A nanobody against a TfoX N-terminal domain

A tryptophan sits on a glutamate-rich helix in the target, a TfoX N-terminal domain-containing protein from Flavobacteriales. That helix, a second helix and nearby loops form the site for a nanobody binder. The structures and all effects on binding come from a model's predictions, not from measurements.

Target: MPFDTVLAERIRNSLQAFPGPIRNDMSEKRMFGGLAFLLRGKMTVGVIGKEMVVRIVGEKMEGILGMEGVRPMDFNKKPMKEFVFVSSEAMEHEEELSGWISLGIEHARRTLNL

Starting binder: QVQLVESGGGLVQAGGSLRLSCAASGRISSRYSIGWFRQAQGKEREFVATIYLSRGWKYYTNSVKGRFTISRDDATNTVYLQMNSLKPEDTAIYYCAAAPGFRFLFSRSSSGADYWGQGTQVTVSS

Modelled complex:
């Protein structure tokens, strides 16, 4: 498996506490190297290896990248805007995990004008 | 059962300083954030600053960056907001709130807070 299925299940379980419109519109898609969680087709969070990928609204990126356990997502040494990797240590607690998921959902909701 | 109590508000001249305190009457889990919010007369309550107790992550709204500093004293279970270079537009009732996780970093509203203080008035005269 190119992604941690335990982390994926943690995300599924955390999503059960989110409002019905959000929860009911979430889908999963296997992608290169991982699993993506999509809100009406827009990526929110994903799992690659044992790390979570989170899509962050641009205005929050500078503050988020200053957090320990967070690093920018690169593709062929090119920074991918509005994406970060979150280490397992930075989401050890369930309230941390739900916070990261909320940030990814915020990005998708803004993209969808919700 | 936790109660939050703000103190340290008052009247100050523009350019002056105040230090607000948010004291908890009971134990608040380190998995909580403490946030400061303010509400000026006739306006909606707005986010000011937060600290996530577990990791010390801090965030400030843009209008207070460089002027306000949030900190905590674990020994006294108290969070402080040091407010320097105060301006008349900082005049408001200041509230502290507590919410699980780092919710205040990603929330524009104060919804989801488990605990609120009653507020302390800050008035900055010109």

Numbering runs sequentially along each chain rather than by an antibody scheme. Every substitution is in the binder, and each variant is made from and compared with the template, the best design so far.

Q: Y52 in CDR2 hydrogen-bonds to target E96 and rests against it. Keep, cut or indifferent: Y to A at position 52?

A: Cut; predicted binding is far worse. The model finds no reliable placement for the variant. Alanine has neither ring nor hydroxyl, so it probably leaves the carboxylate without an important partner.

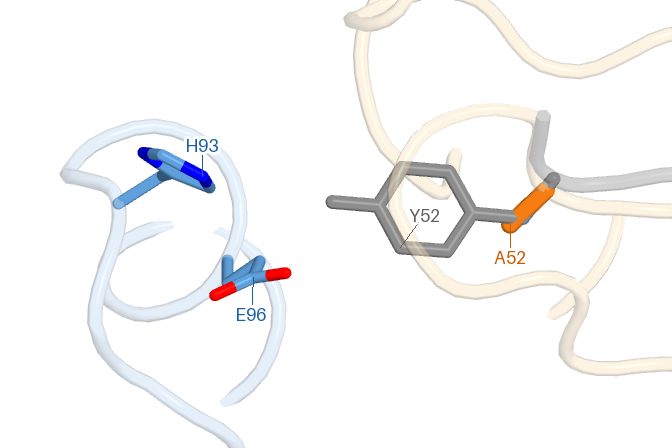
Y to A at position 52 near target H93 and E96, with the old side chain gray, the new one orange and target residues blue. Each close-up shows one of several predicted models, with close polar atoms joined by dashes; only those that persist from model to model count as bonds in the text.

Q: R31 in CDR1 lies against target H93 and E95, hydrogen-bonding to the first and forming a salt bridge with the second. Would R to P at position 31 outcompete the template?

A: Plausibly not; they are predicted to be evenly matched, and the template stays. Proline touches both residues without the polar bonds, while binder L105 gains a backbone hydrogen bond to target K60. The salt bridge appears dispensable here.

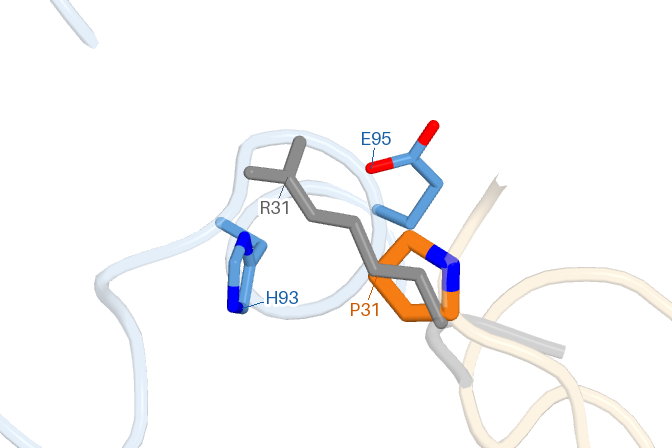
R to P at position 31, beside target H93 and E95.

Q: After Y to V at position 52, replacing the ring that bonds to target E96, does the binder attach better?

A: No, it is predicted to attach far less well, with no trustworthy pose. Valine's short, greasy side chain seems no substitute for tyrosine's reach and hydrogen bond.

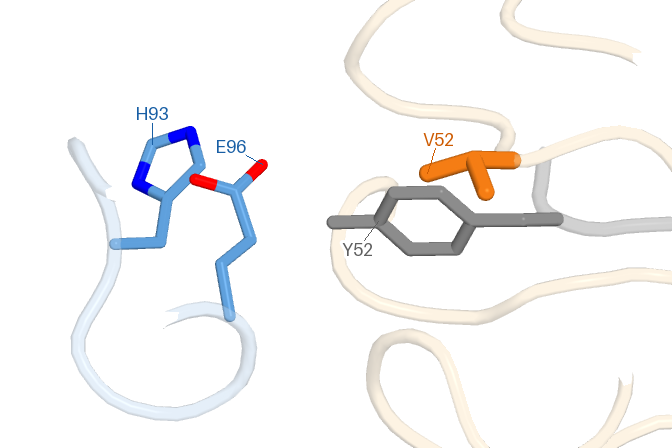
Y to V at position 52, near target H93 and E96.

Q: G101 in CDR3 only grazes target E95. Does G to W at position 101 do anything to binding?

A: Yes, it strengthens predicted binding, and this variant becomes the template. The tryptophan hydrogen-bonds to the backbone of target E95 and lies across E96, G99 and W100, while binder F102 gives up E96 and W100. Target G99 has no side chain, which likely leaves room for a broad ring against the helix.

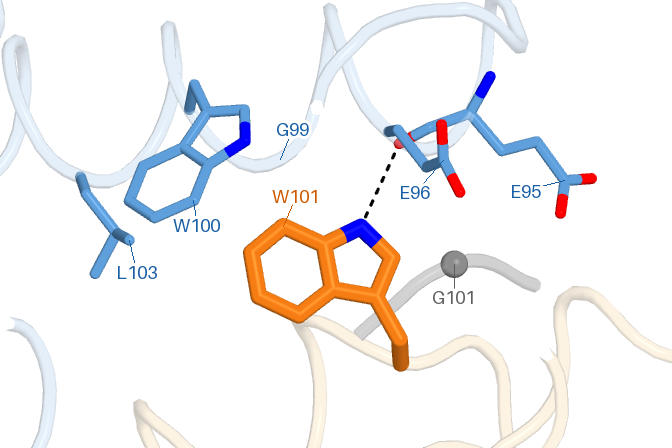
G to W at position 101, with target E95, E96, G99, W100 and L103.

Q: Y59 in CDR2 now rests on target K60 and G63. Good or bad for binding: Y to H at position 59?

A: Bad, and by a wide margin in the prediction. Histidine keeps G63 but loses K60, and binder L105 leaves target L103. The larger ring may be needed to cover the lysine's hydrocarbon stem.

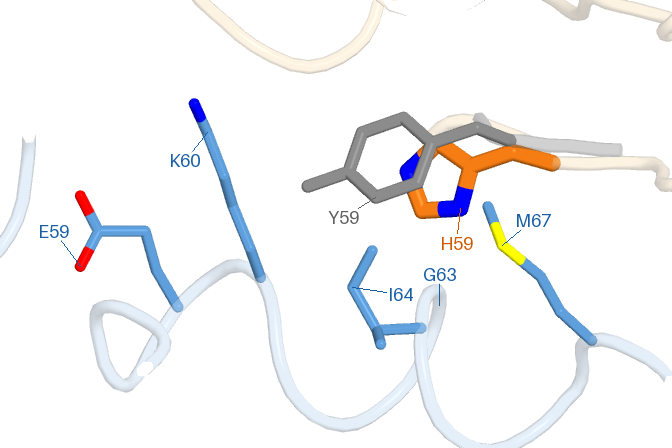
Y to H at position 59, with target K60, G63 and their neighbors.

Q: S54 in CDR2 hardly reaches target E96. What is the call on S to R at position 54: keep, cut or indifferent?

A: Keep; predicted binding improves, and the template now carries R54. The arginine forms salt bridges with target E95 and E96 and leans on H93, which binder R31 releases. A long, positive side chain plausibly suits these adjacent acids.

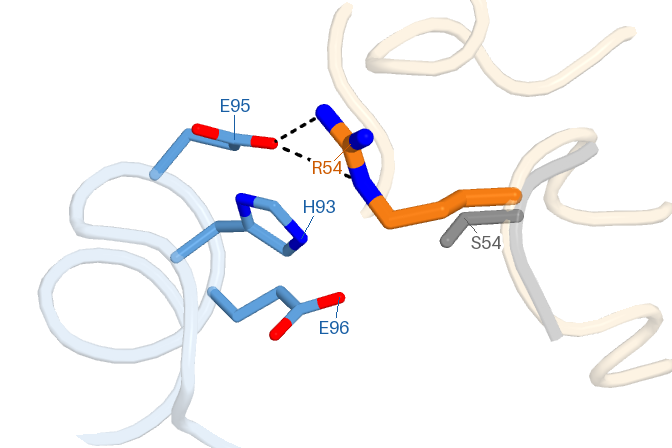
S to R at position 54, with target H93, E95 and E96.

Q: R54 pairs with target E95 and E96, and F106 in CDR3 sits on target S102, L103 and E106. Would R to G at position 54 with F to Y at position 106 outcompete the template?

A: No, it is predicted to lose heavily. Glycine makes no lasting contact, and tyrosine merely brushes target K60. Both the lost salt bridges and the lost packing may matter, but their shares cannot be separated.

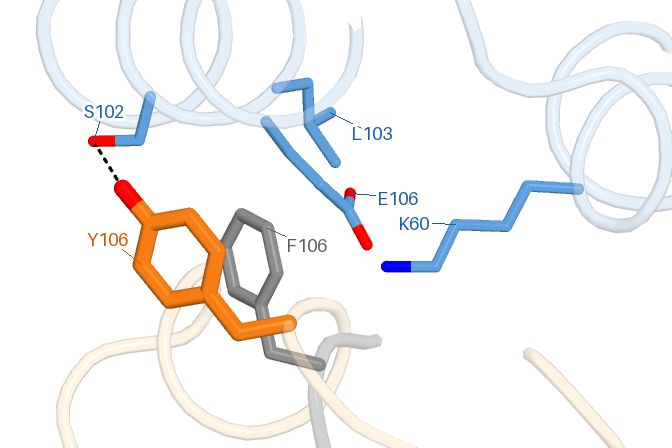
F to Y at position 106, with target K60, S102, L103 and E106.

Q: Y52 bonds to target E96, while R55 in CDR2 forms salt bridges with E92 and E96 and a hydrogen bond to the E89 backbone. Does the binder attach better after Y to F at position 52 and R to H at position 55?

A: No, modelled attachment is far poorer, and no dependable pose emerges. Phenylalanine lacks the hydroxyl and histidine is short and mostly uncharged, so the pair probably deprives E96 of polar partners.

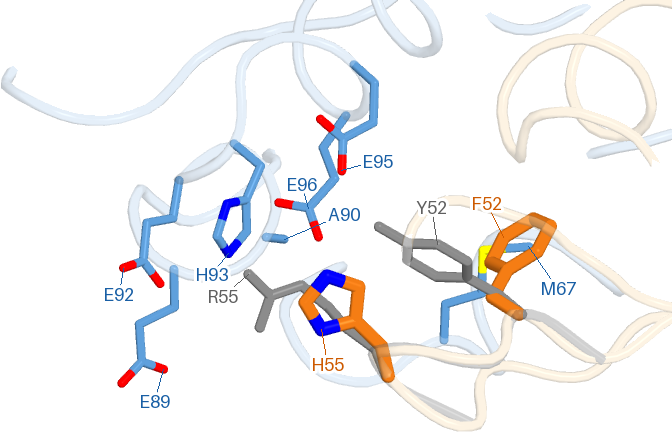
Y to F at position 52 and R to H at position 55, laid onto the template's pose near target E89, E92 and E96.

Q: The same Y52 and R55 converge on target E96. Do Y to W at position 52 and R to M at position 55 do anything to binding?

A: Yes, they greatly weaken predicted binding, again leaving the pose uncertain. Both replacements are large, which suggests that bulk cannot stand in for hydroxyl and charge, though neither is tested alone.

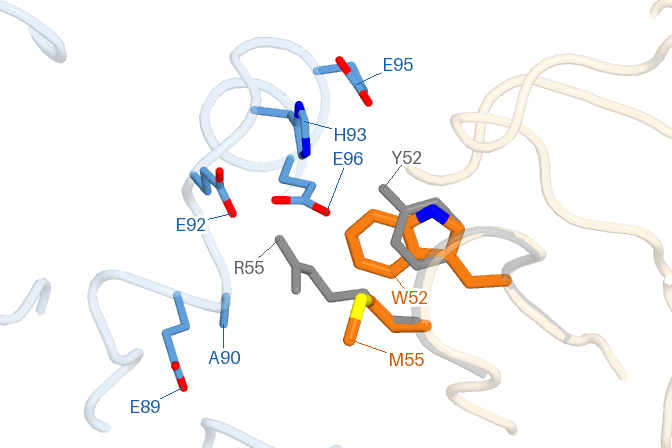
Y to W at position 52 and R to M at position 55, laid onto the template's pose near target E89, E92 and E96.

Q: F106 covers target S102, L103 and E106, while S107 has no stable contact. Good or bad: F to V at position 106 with S to G at position 107?

A: Good, by the prediction, and both substitutions enter the template. Valine touches the same residues, and the glycine backbone hydrogen-bonds to target E106. Smaller residues may let CDR3 settle closer to the helix, but the credit belongs to the pair.

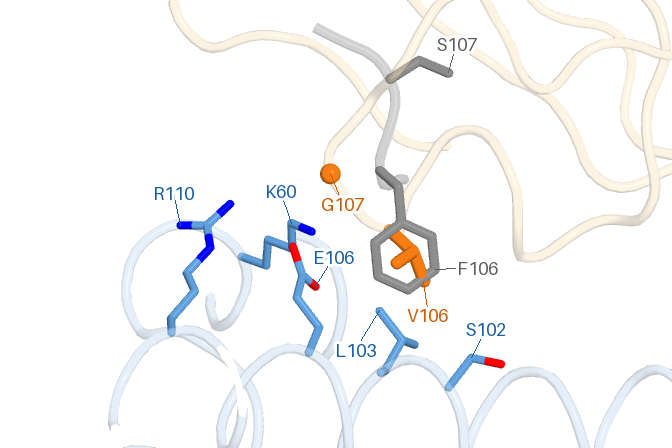
F to V at position 106 and S to G at position 107, with target S102, L103 and E106.

Q: R31 now only leans on target E95. Keep, cut or indifferent: R to S at position 31?

A: Cut; predicted binding worsens. Serine still touches E95, but binder Y52 loses a hydrogen bond to that glutamate and binder W101 stops packing against it. The cost may be indirect; since proline was tolerated in an earlier template, charge alone is an unlikely explanation.

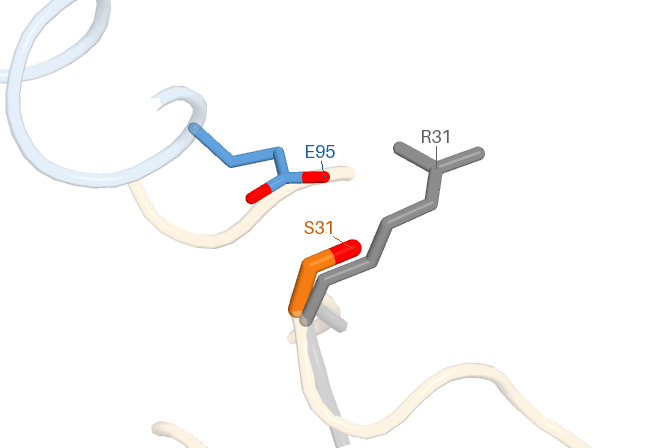
R to S at position 31, beside target E95.

Q: W101 bonds to the backbone of target E95 and spans E95, E96, G99 and W100. Would W to G at position 101 outcompete the template?

A: Plausibly not; the prediction has them about level, so W101 stays. Glycine scarcely meets E95, but binder F102 picks up target E96, W100 and L103. The neighboring ring seems to compensate. It also covered this patch in the starting design, so the contacts do not fully explain why tryptophan helped earlier.

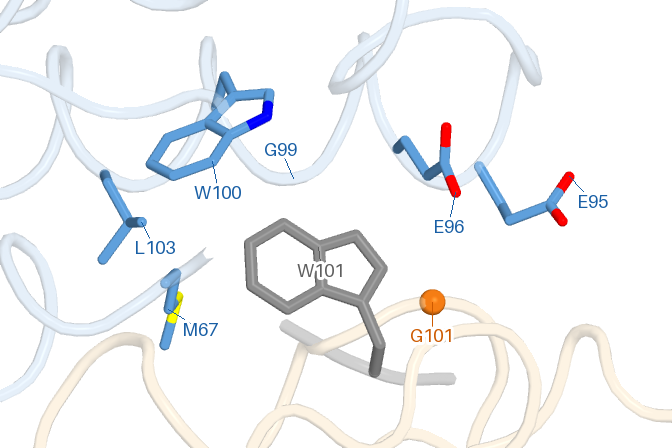
W to G at position 101, with target E95, E96, G99, W100 and L103.

Q: R55 engages target E96 and the E89 backbone, and the G107 backbone bonds to target E106. Does the binder attach better after R to S at position 55 and G to F at position 107?

A: No, it is expected to attach much less well. Neither new residue holds a contact, and binder Y52 loses its bond to target E95 and its packing on E96. Serine is probably too short and phenylalanine may crowd the loop; either could be responsible.

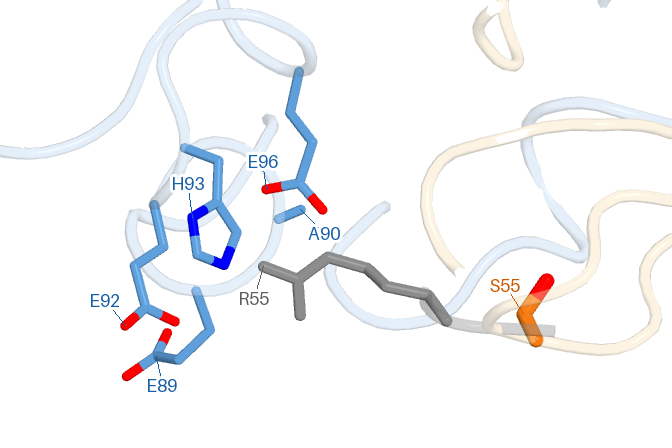
R to S at position 55, with target E89, E92 and E96.

Q: R31 touches target E95, and G107 bonds to target E106. Do R to V at position 31 and G to L at position 107 do anything to binding?

A: Yes, they sharply weaken it in the model. Valine loses contact, and leucine just skims target G63, without the E106 bond. This fits a need for little bulk at 107, although the change at 31 may contribute.

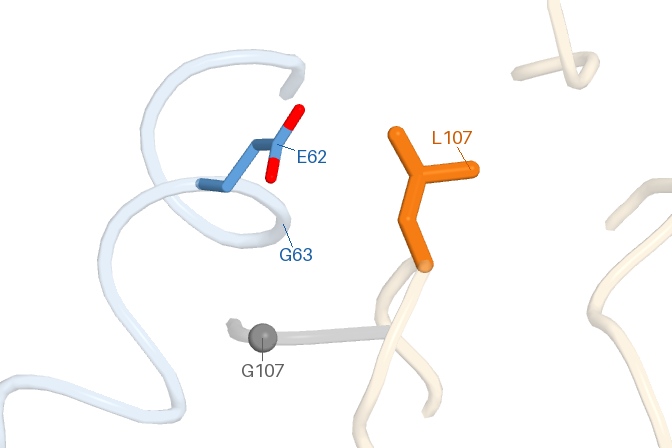
G to L at position 107 near target E62 and G63, with the old binder laid onto the new pose.

Q: Y52 hydrogen-bonds to target E95 and E96, and R108 in CDR3 sits near the like-charged target K60. Good or bad: Y to F at position 52 with R to K at position 108?

A: Bad; predicted binding falls a long way. Phenylalanine still lies on E96 but makes no hydrogen bonds, lysine finds no steady partner, and binder W101 lets go of E95. The missing hydroxyl is the likelier cause, given the other variants at 52, but it is not isolated.

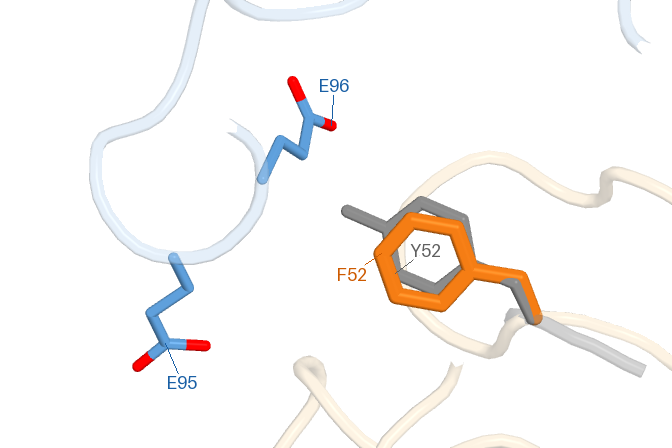
Y to F at position 52, with target E95 and E96.

Q: The backbone of L105 in CDR3 bonds to target K60, and V106 sits on target S102, L103 and E106. Keep, cut or indifferent: L to M at position 105 with V to I at position 106?

A: Indifferent; predicted binding is flat, and the template is unchanged. Methionine retains the bond and adds contact with target I64 and M67, while isoleucine matches valine's contacts. These positions apparently tolerate similar hydrophobic side chains.

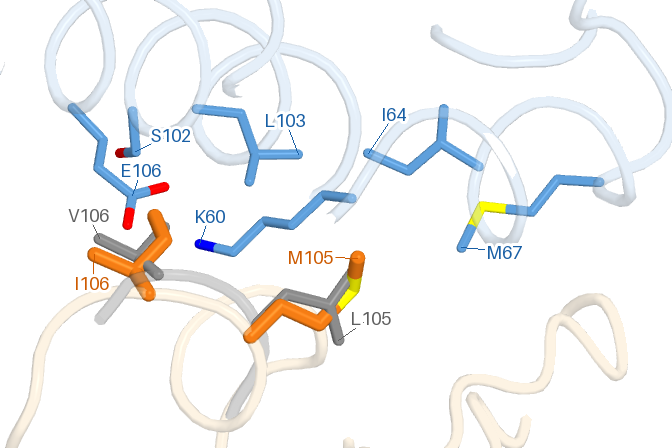
L to M at position 105 and V to I at position 106, with target K60, I64, M67, S102, L103 and E106.

Q: L105 meets target K60 through its backbone. Would L to P at position 105 outcompete the template?

A: No, it is predicted to lose badly. Proline nestles against target G63, I64 and M67, but its position loses the K60 bond, and binder W57 comes away from target E68 and W100. With a rigid ring and no backbone NH, proline likely reshapes the loop and shifts the whole fit.

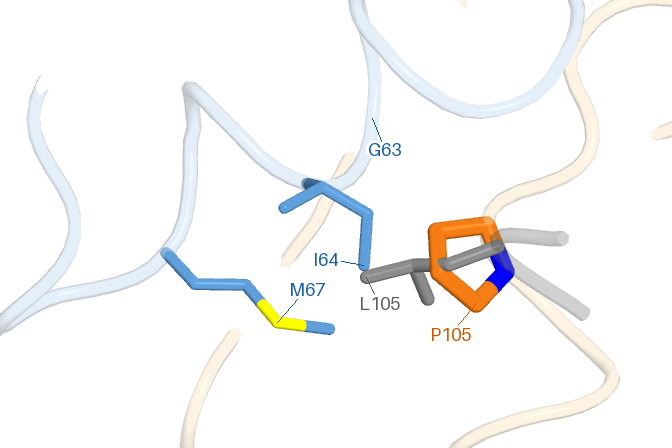
L to P at position 105 near target G63, I64 and M67, with the old binder laid onto the new pose.

The best design carries S to R at position 54, G to W at position 101, F to V at position 106 and S to G at position 107. It is predicted to bind far better than the start, with a confidently modelled interface.

Best design: QVQLVESGGGLVQAGGSLRLSCAASGRISSRYSIGWFRQAQGKEREFVATIYLRRGWKYYTNSVKGRFTISRDDATNTVYLQMNSLKPEDTAIYYCAAAPWFRFLVGRSSSGADYWGQGTQVTVSS

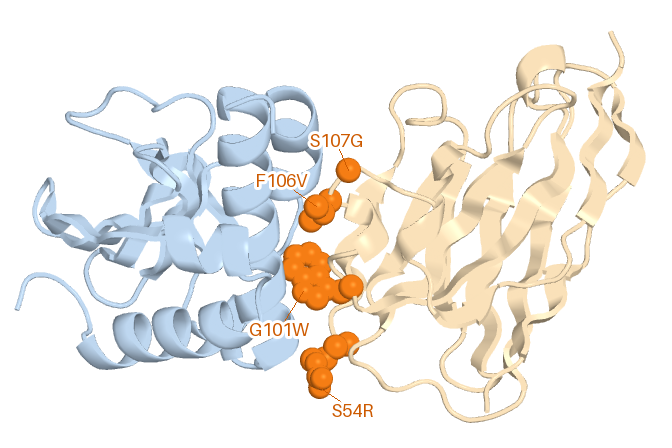
The whole final complex, with the target pale blue, the binder pale orange and side chains that differ from the start as orange spheres.

The predictions favor a binder that surrounds target E95 and E96 with hydrogen-bond donors and positive charge: tyrosine at 52 and arginine at 54 and 55. Every variant replacing Y52 or R55 fares far worse, though R55 is only changed alongside other positions. Arginine is also preferred over serine at 31.

Around target G99 and W100, they favor an aromatic ring from binder position 101 or 102. Binder W57, never varied, covers target M67, A90 and W100, and tyrosine suits position 59 beside target K60 and G63. Toward target L103 and E106, the preference is for a compact hydrophobic residue at 106 paired with glycine at 107, and for leucine or methionine at 105 with its backbone bonded to K60.

The changes to avoid are proline at 105, histidine at 59, loss of polar partners for the glutamates and, less certainly, bulk at 107.